Interviewer: What is the target, and where does the binder sit? These are the two starting chains.
Target, sulfiredoxin from the willistoni subgroup of fruit flies: MDTVHSAGIAEIHNVPMSVIKRPIPSILDEKKVLSLIETIKQEETEDEVPPIDLLWITGSSGGNYFFSFGGCHRFEAYKRLNRETIKAKLVRSTLGDLYHYMGSSAPKHLE
Starting binder, a nanobody: QVQLVESGGGLVQAGGSLRLSCAASGITVSTYNMGWYRQAPGKERELVAGIFGKDGIPYYADSVKGRFTISRDNAKNTVYLQMNSLKPEDTAVYYCAAGERPFTRNTYWGQGTQVTVSS

Here is the predicted structure of the unmutated complex.
């Protein structure tokens, strides 16, 4: 079976929070963040927290870049718990996709 | 039992190069998230570089991008960190780390290898 492995199949990874860029400020509901923190702290329920989506862009020299625009409450919850990594789905993306979120603030080049 | 054994550390002059190795046993480097972390005295441990398991996608801390390259040899079950253009601020104990999957809280750590960059 030689199915197309393109954008329809996303890889889920345990991604270090330090390599994730969130260029747009989040609007957070504190009650939502606290609820997520409780879910994440209990190992039996942590698996119920869905992965965040990351735009994965490969630069001209083969560098890999990871941008997050959604999942702000999940990201904040993991950040407050001092977690090194967060469950994330890597979505193959382009600079054009990044421009949709950032407009003229998007980087012109990634290497 | 999982073991991660780092080697290749040492003393090097600024601008020099070192290659670190992490020989793994008890896990398969091609299926684990493998990474290098470092800790300088009085500082928190920080990510240096990593490779996601199945697909082999490398990633780097901003401070080392363009200077360091992570790689793995699946046949030797070994992960490498090539460190070029070393700076005194790269001085730290370097640790190999392995994580099994997105949901696991378990990270296996090596004992560390000292890298010292003199000016």
């Amino acid at each position: 079976m030689d199915t197309v492995h393109s954008a329809g199949i996303a890889e889920i990874h345990n991604v270090p929070m330090s390599v994730i860029k969130r260029p747009i400020p989040s609007i957070l509901d504190e009650k939502k963040v606290l609820s997520l923190i409780e879910t994440i702290k209990q190992e039996e329920t942590e698996d119920e927290v869905p992965p965040i989506d990351l735009l994965w862009i490969t630069g001209s020299s083969g560098g890999n870049y990871f941008f997050s625009f959604g999942g702000c409450h999940r990201f904040e919850a993991y950040k407050r718990l001092n977690r090194e990594t967060i469950k994330a789905k890597l979505v193959r993306s382009t600079l054009g996709d990044l421009y949709h979120y950032m407009g003229s603030s998007a980087p012109k080049h990634l290497e | 039992q999982v073991q991660l054994v780092e080697s290749g550390g040492g003393l090097v002059q600024a601008g020099g190069s070192l290659r670190l190795s992490c020989a793994a046993s008890g896990i398969t480097v091609s299926t684990y998230n493998m990474g290098w972390y470092r800790q300088a005295p009085g500082k928190e441990r920080e990510l240096v570089a990593g490779i996601f398991g199945k697909d082999g996608i490398p990633y780097y801390a901003d401070s080392v991008k363009g200077r360091f390259t992570i790689s793995r040899d699946n046949a030797k079950n070994t992960v490498y960190l090539q460190m070029n253009s070393l700076k005194p601020e790269d001085t730290a104990v370097y640790y190999c780390a392995a994580g099994e999957r997105p949901f696991t809280r378990n990270t296996y750590w090596g004992q560390g290898t000292q890298v010292t960059v003199s000016s």

Designer: Sulfiredoxin is an enzyme that repairs over-oxidized peroxiredoxins, and the chain shown may be only one domain of it. The structures and the outcomes here all come from computer prediction; nothing has been tested at the bench. Residues are numbered straight along each chain.

The site has a greasy centre and a charged rim. In the target, H13, V15, P16, W56, F66 and L90 lie on strands, with V19 on a nearby helix. Around them are the acids E11, E43, E46 and E84 and the bases K21, R83 and K87. In the starting model, the nanobody's F52, I57 and Y59 cover the greasy part, while its R45, D62 and R105 pair with charges at the rim.

Interviewer: The first round joins D55A + P102D. What do the old residues do?

Designer: The nanobody's D55 hydrogen-bonds to the target's H13 but sits near E11, another acid. Its P102 rests against the target's I12, H13 and N14. The predicted effect is strongly negative, so the starting design remains the current lead. The model finds no dependable placement for the variant, so there are no new contacts to read. One plausible reason is that P102D puts a charge where a nonpolar side chain had been, though the pair can't be separated.

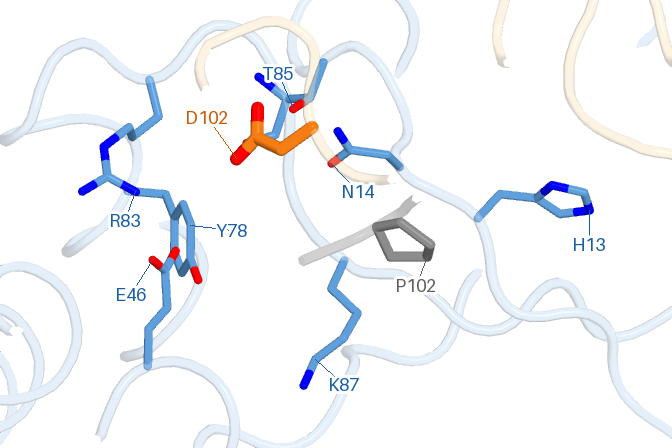
P102D in orange over the old proline in gray, laid onto the earlier design's pose, with the target's H13, N14 and K87 among the residues in blue. The close-ups each come from a single predicted structure, whose polar contacts are dashed; only those that persist from model to model count as bonds in the text.

Interviewer: Next, I57T + P58N, further along the same binding loop.

Designer: I57 lies against the target's W56 and N64, and the backbone of P58 hydrogen-bonds to N64. Again the predicted effect is strongly negative, and the lead stands. No trustworthy pose comes back. Threonine is smaller and more polar than isoleucine, which probably suits W56 less well, but P58N may share the blame.

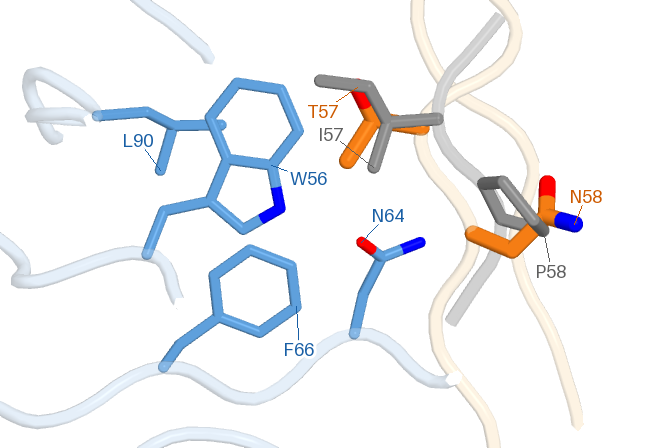
I57T and P58N laid onto the earlier design's pose, near the target's W56, N64, F66 and L90.

Interviewer: What about F52L + P58G?

Designer: F52 fills space against the target's H13, V15 and L90; P58 still offers its backbone bond to N64. The predicted effect is negative, though less severely, and the lead is unchanged. L52 keeps only H13, while G58 keeps the backbone bond. Elsewhere, Y59 loses F66 and R105 loses its salt bridge with E43. Leucine lacks phenylalanine's flat ring and probably covers this patch less fully.

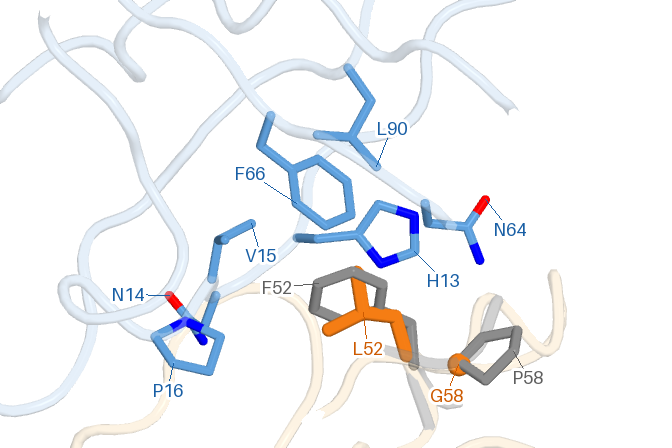
F52L and P58G beside the target's H13, V15, N64, F66 and L90.

Interviewer: Then F52V, this time with R105S.

Designer: F52 has the same greasy neighbours as before. R105 lies along the target's E43 and forms salt bridges with E43 and E46, despite having R83, another base, close by. A large negative effect is predicted, and the current lead holds. The variant's pose is too uncertain to interpret. Serine carries no charge to answer those two acids, a likely cost, but F52V also shrinks a greasy side chain.

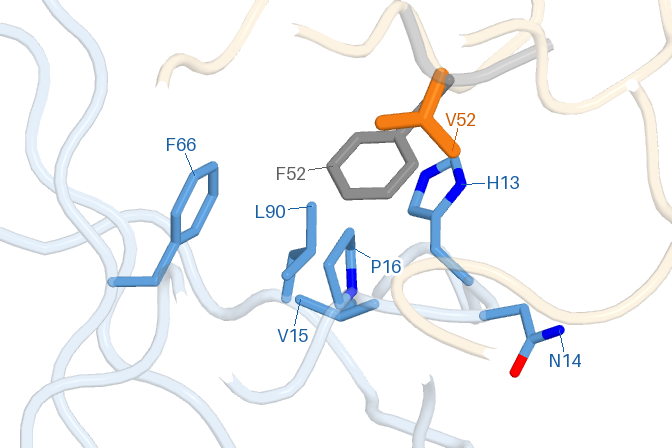
F52V laid onto the earlier design's pose, facing the target's H13, V15, P16, F66 and L90.

Interviewer: F52G + F103W removes one aromatic and enlarges another. How does that fare?

Designer: F103 starts out against the target's K87, and F52 is in its usual place. The predicted effect is negative, so this round isn't carried forward. The nanobody settles differently: W103 now covers H13, V15, P16, V19 and F66, while G52 has only marginal contact with E11 and R92. Glycine has no side chain to fill F52's place, and the tryptophan apparently doesn't make up for it.

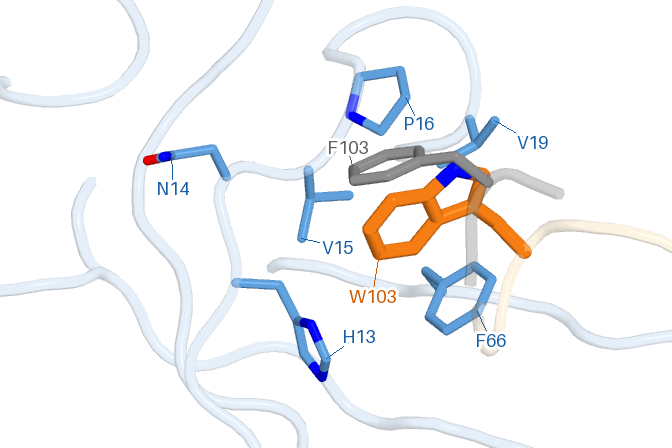
F103W in the new pose, with the old binder laid onto it, against the target's H13, V15, P16, V19 and F66.

Interviewer: The next round is G99H + F103S.

Designer: G99 has no lasting contact with the target, and F103 lies on K87. Here the predicted effect is positive, and both substitutions enter the current lead. H99 rests on the target's E84 and T85, and the backbones of S103 and E100 bond to N14. The salt bridges from R45 to E84 and from R105 to E43 disappear. Histidine gives the loop a side chain that glycine lacks, which may help, but the two changes aren't tested apart.

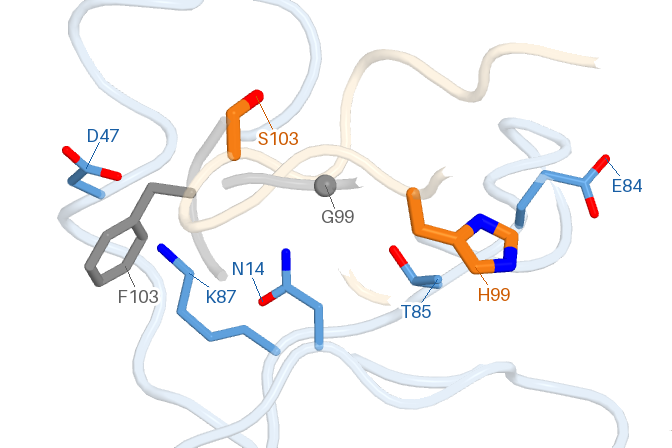
G99H and F103S near the target's N14, E84, T85 and K87.

Interviewer: On that lead, R101T + R105D. What is at stake?

Designer: R101 only grazes the target's N14. R105 does more: its side chain hydrogen-bonds to the backbone of I40 and K41, lies against E43 and pairs with E46, with R83 still close. The predicted effect is strongly negative, and the lead is kept. D105 pairs with R83 instead, T101 gains a backbone bond to N14, and R45 regains E84. Even so, an acid can't pair with E46, which is the likelier problem, though R101T changes too.

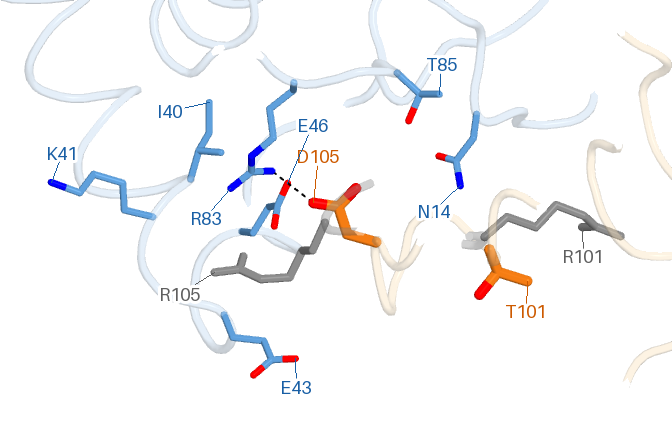
R101T and R105D among the target's N14, I40, K41, E43, E46 and R83.

Interviewer: T104I + R105Y puts larger, uncharged side chains there.

Designer: T104 touches the target's N14, T85 and I86 and hydrogen-bonds to E46 and R83; R105 is as just described. The prediction drops sharply, a strongly negative effect, and the current lead survives. Y105 leans on E46, and I104 keeps only a slight touch on N14. The backbone bonds from P102 and S103 to N14 are gone. Isoleucine's side chain can't hydrogen-bond as threonine's does, a probable part of the loss.

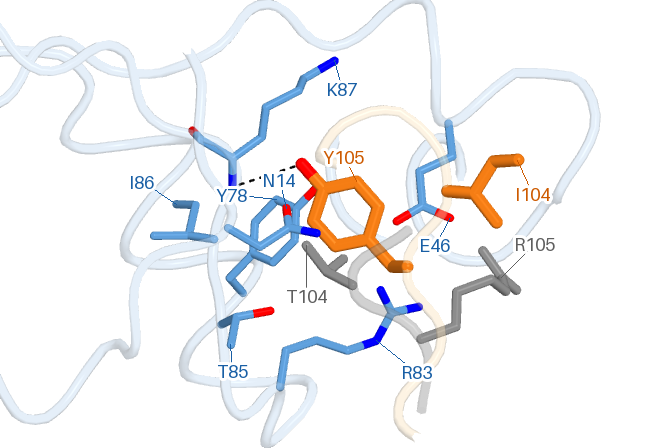
T104I and R105Y near the target's N14, E46, R83, T85 and I86.

Interviewer: Now N33D + N106Y. Where do those asparagines sit?

Designer: N33, in the first binding loop, hydrogen-bonds through its side chain to the backbone of the target's N14. N106 has no steady partner. The predicted effect is positive, and both changes join the lead. D33 keeps the N14 bond and adds contact and a hydrogen bond with H13. Y106 lies against E43 and hydrogen-bonds to it. D55 gives up its own contacts with H13. Tyrosine brings both a ring and a polar group to the rim, a reasonable source of gain, but D33 could matter as much.

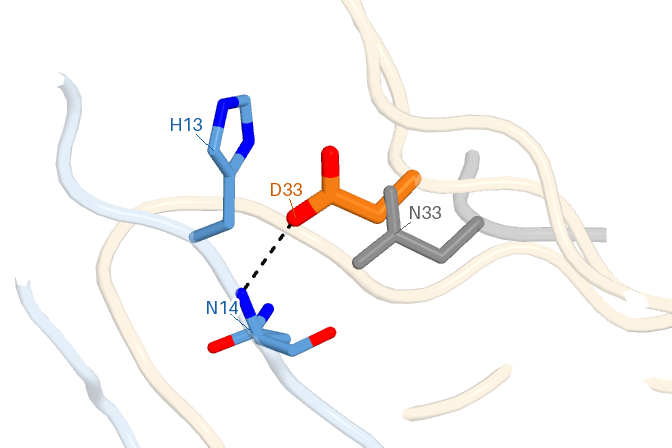
N33D beside the target's H13 and N14.

Interviewer: Does D55S + Y106T build on that?

Designer: In this lead D55 is left close to the target's E11, acid near acid, and Y106 holds E43. The predicted effect is neutral, so the lead isn't replaced. S55 hydrogen-bonds to E11, while T106 loses touch with the target. Serine removes the clash of charges, and that may offset the lost tyrosine contact; the pairing leaves this unproven.

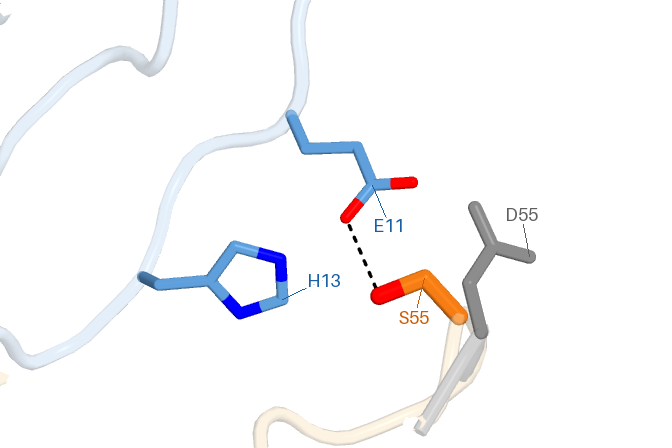
D55S near the target's E11 and H13.

Interviewer: P58I + R105G returns to two familiar positions.

Designer: P58 has its backbone bond to the target's N64, and R105 has its cluster around E43 and E46. A strongly negative effect is predicted, and the lead stays put. I58 keeps the bond, but G105 merely brushes N14 and T85. The whole pose shifts, and F52 trades H13 and V15 for P16. Glycine removes the positive charge facing the target's acids, a likely weakness, though P58I may add to it.

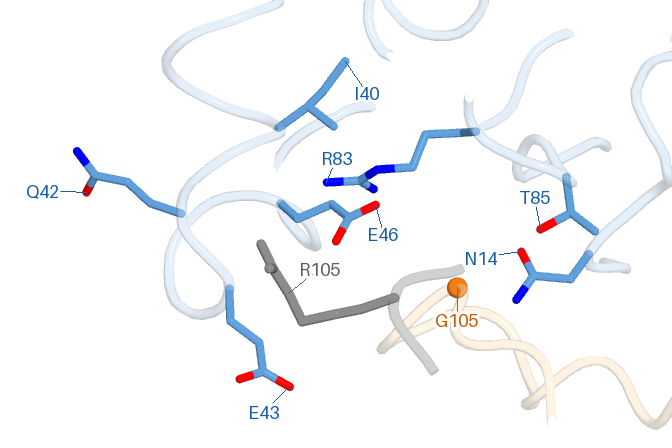
R105G near the target's I40, E43, E46 and R83.

Interviewer: And Y59M + P102E?

Designer: Y59 covers the target's P16, V19 and F66. P102 now has only light contact with N14 and K87. The predicted effect is strongly negative; neither substitution is kept. M59 still reaches P16 and F66 but loses V19, and E102 gains little beyond a light touch on D47. F52 also slips away from F66 and L90. Methionine has no aromatic ring, so it may cover this patch less well, but P102E can't be cleared.

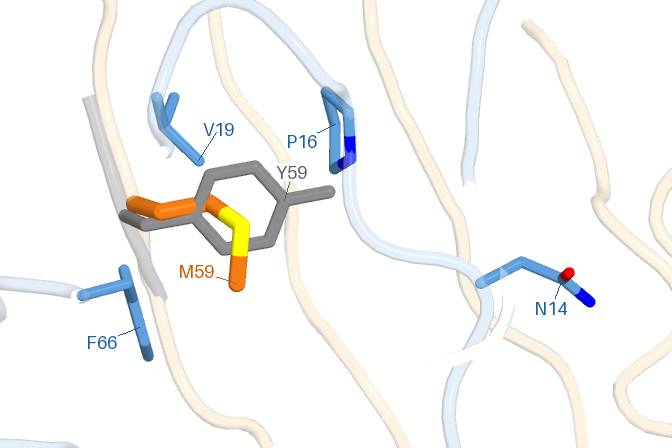
Y59M against the target's P16, V19 and F66, with N14 nearby.

Interviewer: G53K + R105K adds one lysine and swaps an arginine for another.

Designer: G53 is only marginally in contact with the target's E11 and H13, and R105 holds E43, E46 and the backbone of I40 and K41. The predicted effect is positive, and both lysines are carried forward. K53 lies along E11 and hydrogen-bonds to the backbone of I12. K105 keeps a positive charge and pairs with E43, giving up E46. R101 also gains a salt bridge with D47. A lysine beside the acid E11 is a sensible charge match, though its share of the gain isn't isolated.

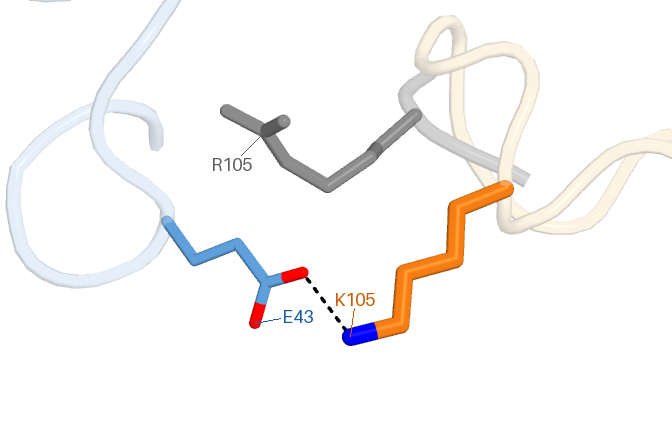
R105K in the new pose, with the old binder laid onto it, facing the target's E43.

Interviewer: With that as the lead, I57T + Y59R.

Designer: I57 still rests on the target's W56 and N64, and Y59 on P16, V19 and F66. The predicted effect is strongly negative, and the current lead is retained. The model can't place this variant reliably. Arginine brings a charge to a greasy patch, a probable penalty, while I57T trims a second greasy contact.

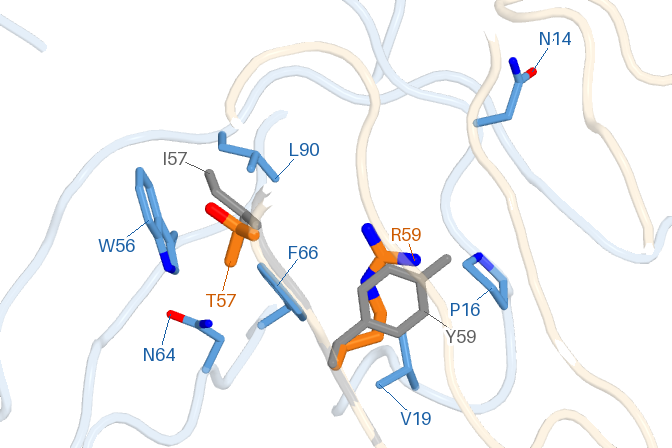
I57T and Y59R laid onto the earlier design's pose, near the target's P16, V19, W56 and F66.

Interviewer: D33E + D55G: one acid is lengthened, the other removed.

Designer: D33 touches and hydrogen-bonds to the target's H13 and N14, and D55 now hydrogen-bonds to H13. The predicted effect is strongly negative, so the lead is unchanged. E33 keeps H13 and the bond to N14's backbone but loses contact with N14's side chain. G55 touches nothing steadily, and the pose shifts, costing K53 its bond to I12. Glycine has no side chain to replace D55's bond, one likely cause alongside the longer acid.

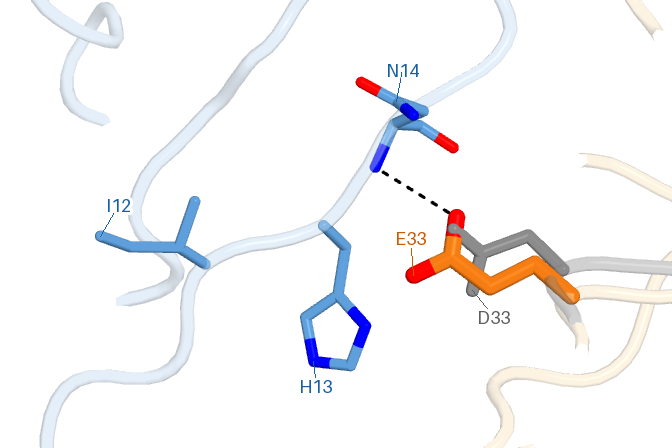
D33E beside the target's I12, H13 and N14.

Interviewer: What does E100T + R101N do?

Designer: E100 uses its backbone to bond to the target's N14, and R101 pairs with D47. The predicted effect is neutral, and the lead stays as it is. T100 keeps the backbone bond. N101, uncharged, loses the salt bridge and just skims I12, N14 and K87; P102 also loses Y78 and I86. The contacts don't explain why these losses cost so little.

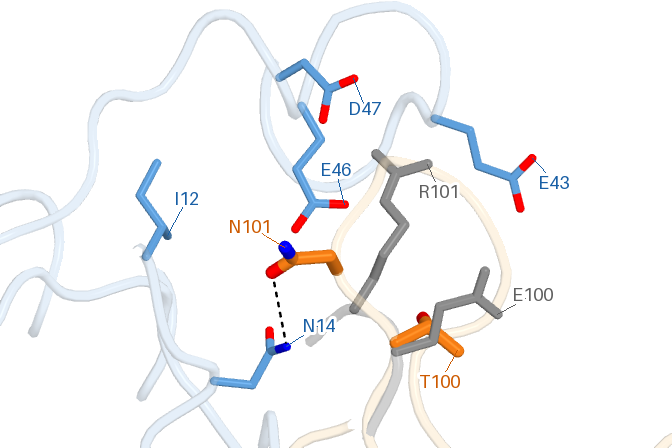
E100T and R101N near the target's I12, N14, E43, E46 and D47.

Interviewer: So which design is best overall?

Designer: The lead from the G53K + R105K round, which also carries G99H, F103S, N33D and N106Y. Its predicted improvement over the start is large, and its modelled interface is confident.
Best design: QVQLVESGGGLVQAGGSLRLSCAASGITVSTYDMGWYRQAPGKERELVAGIFKKDGIPYYADSVKGRFTISRDNAKNTVYLQMNSLKPEDTAVYYCAAHERPSTKYTYWGQGTQVTVSS

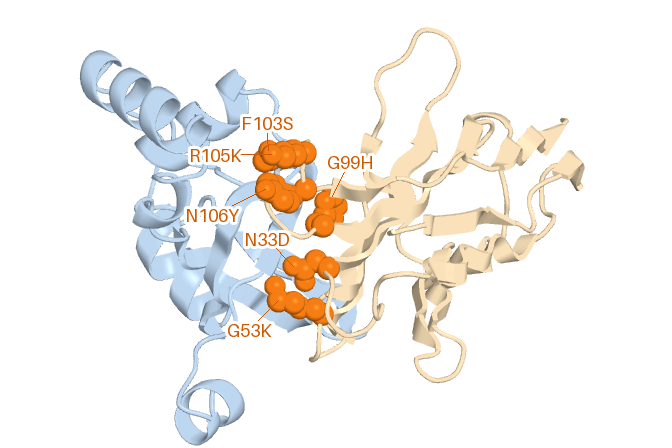
The whole complex, with the target in pale blue, the nanobody in pale orange and the side chains that differ from the start as orange spheres.

Interviewer: What does this target want from a binder?

Designer: The predictions favor a greasy core. Position 52 wants phenylalanine against the target's H13, V15, F66 and L90: leucine, valine and glycine all appear in losing pairs. Position 59 wants tyrosine over P16, V19 and F66, and 57 wants isoleucine against W56; avoid polar or charged replacements there. Keep P58 too, though its backbone bond survives some changes and its own role is unclear.

At 105, keep a positive charge near E43 and E46. Lysine sits in a winning pair, while serine, aspartate, tyrosine and glycine all sit in losing ones. Lysine at 53 suits E11. Aspartate at 33 looks better than asparagine or glutamate for H13 and N14, and at 55 a small polar side chain seems safer than none. Avoid acids at 102.

Histidine at 99 and serine at 103 are favored together. Tyrosine at 106 and arginine at 101 make good modelled contacts but look more negotiable. Since every round changes two residues, these are leanings for single positions, not proofs.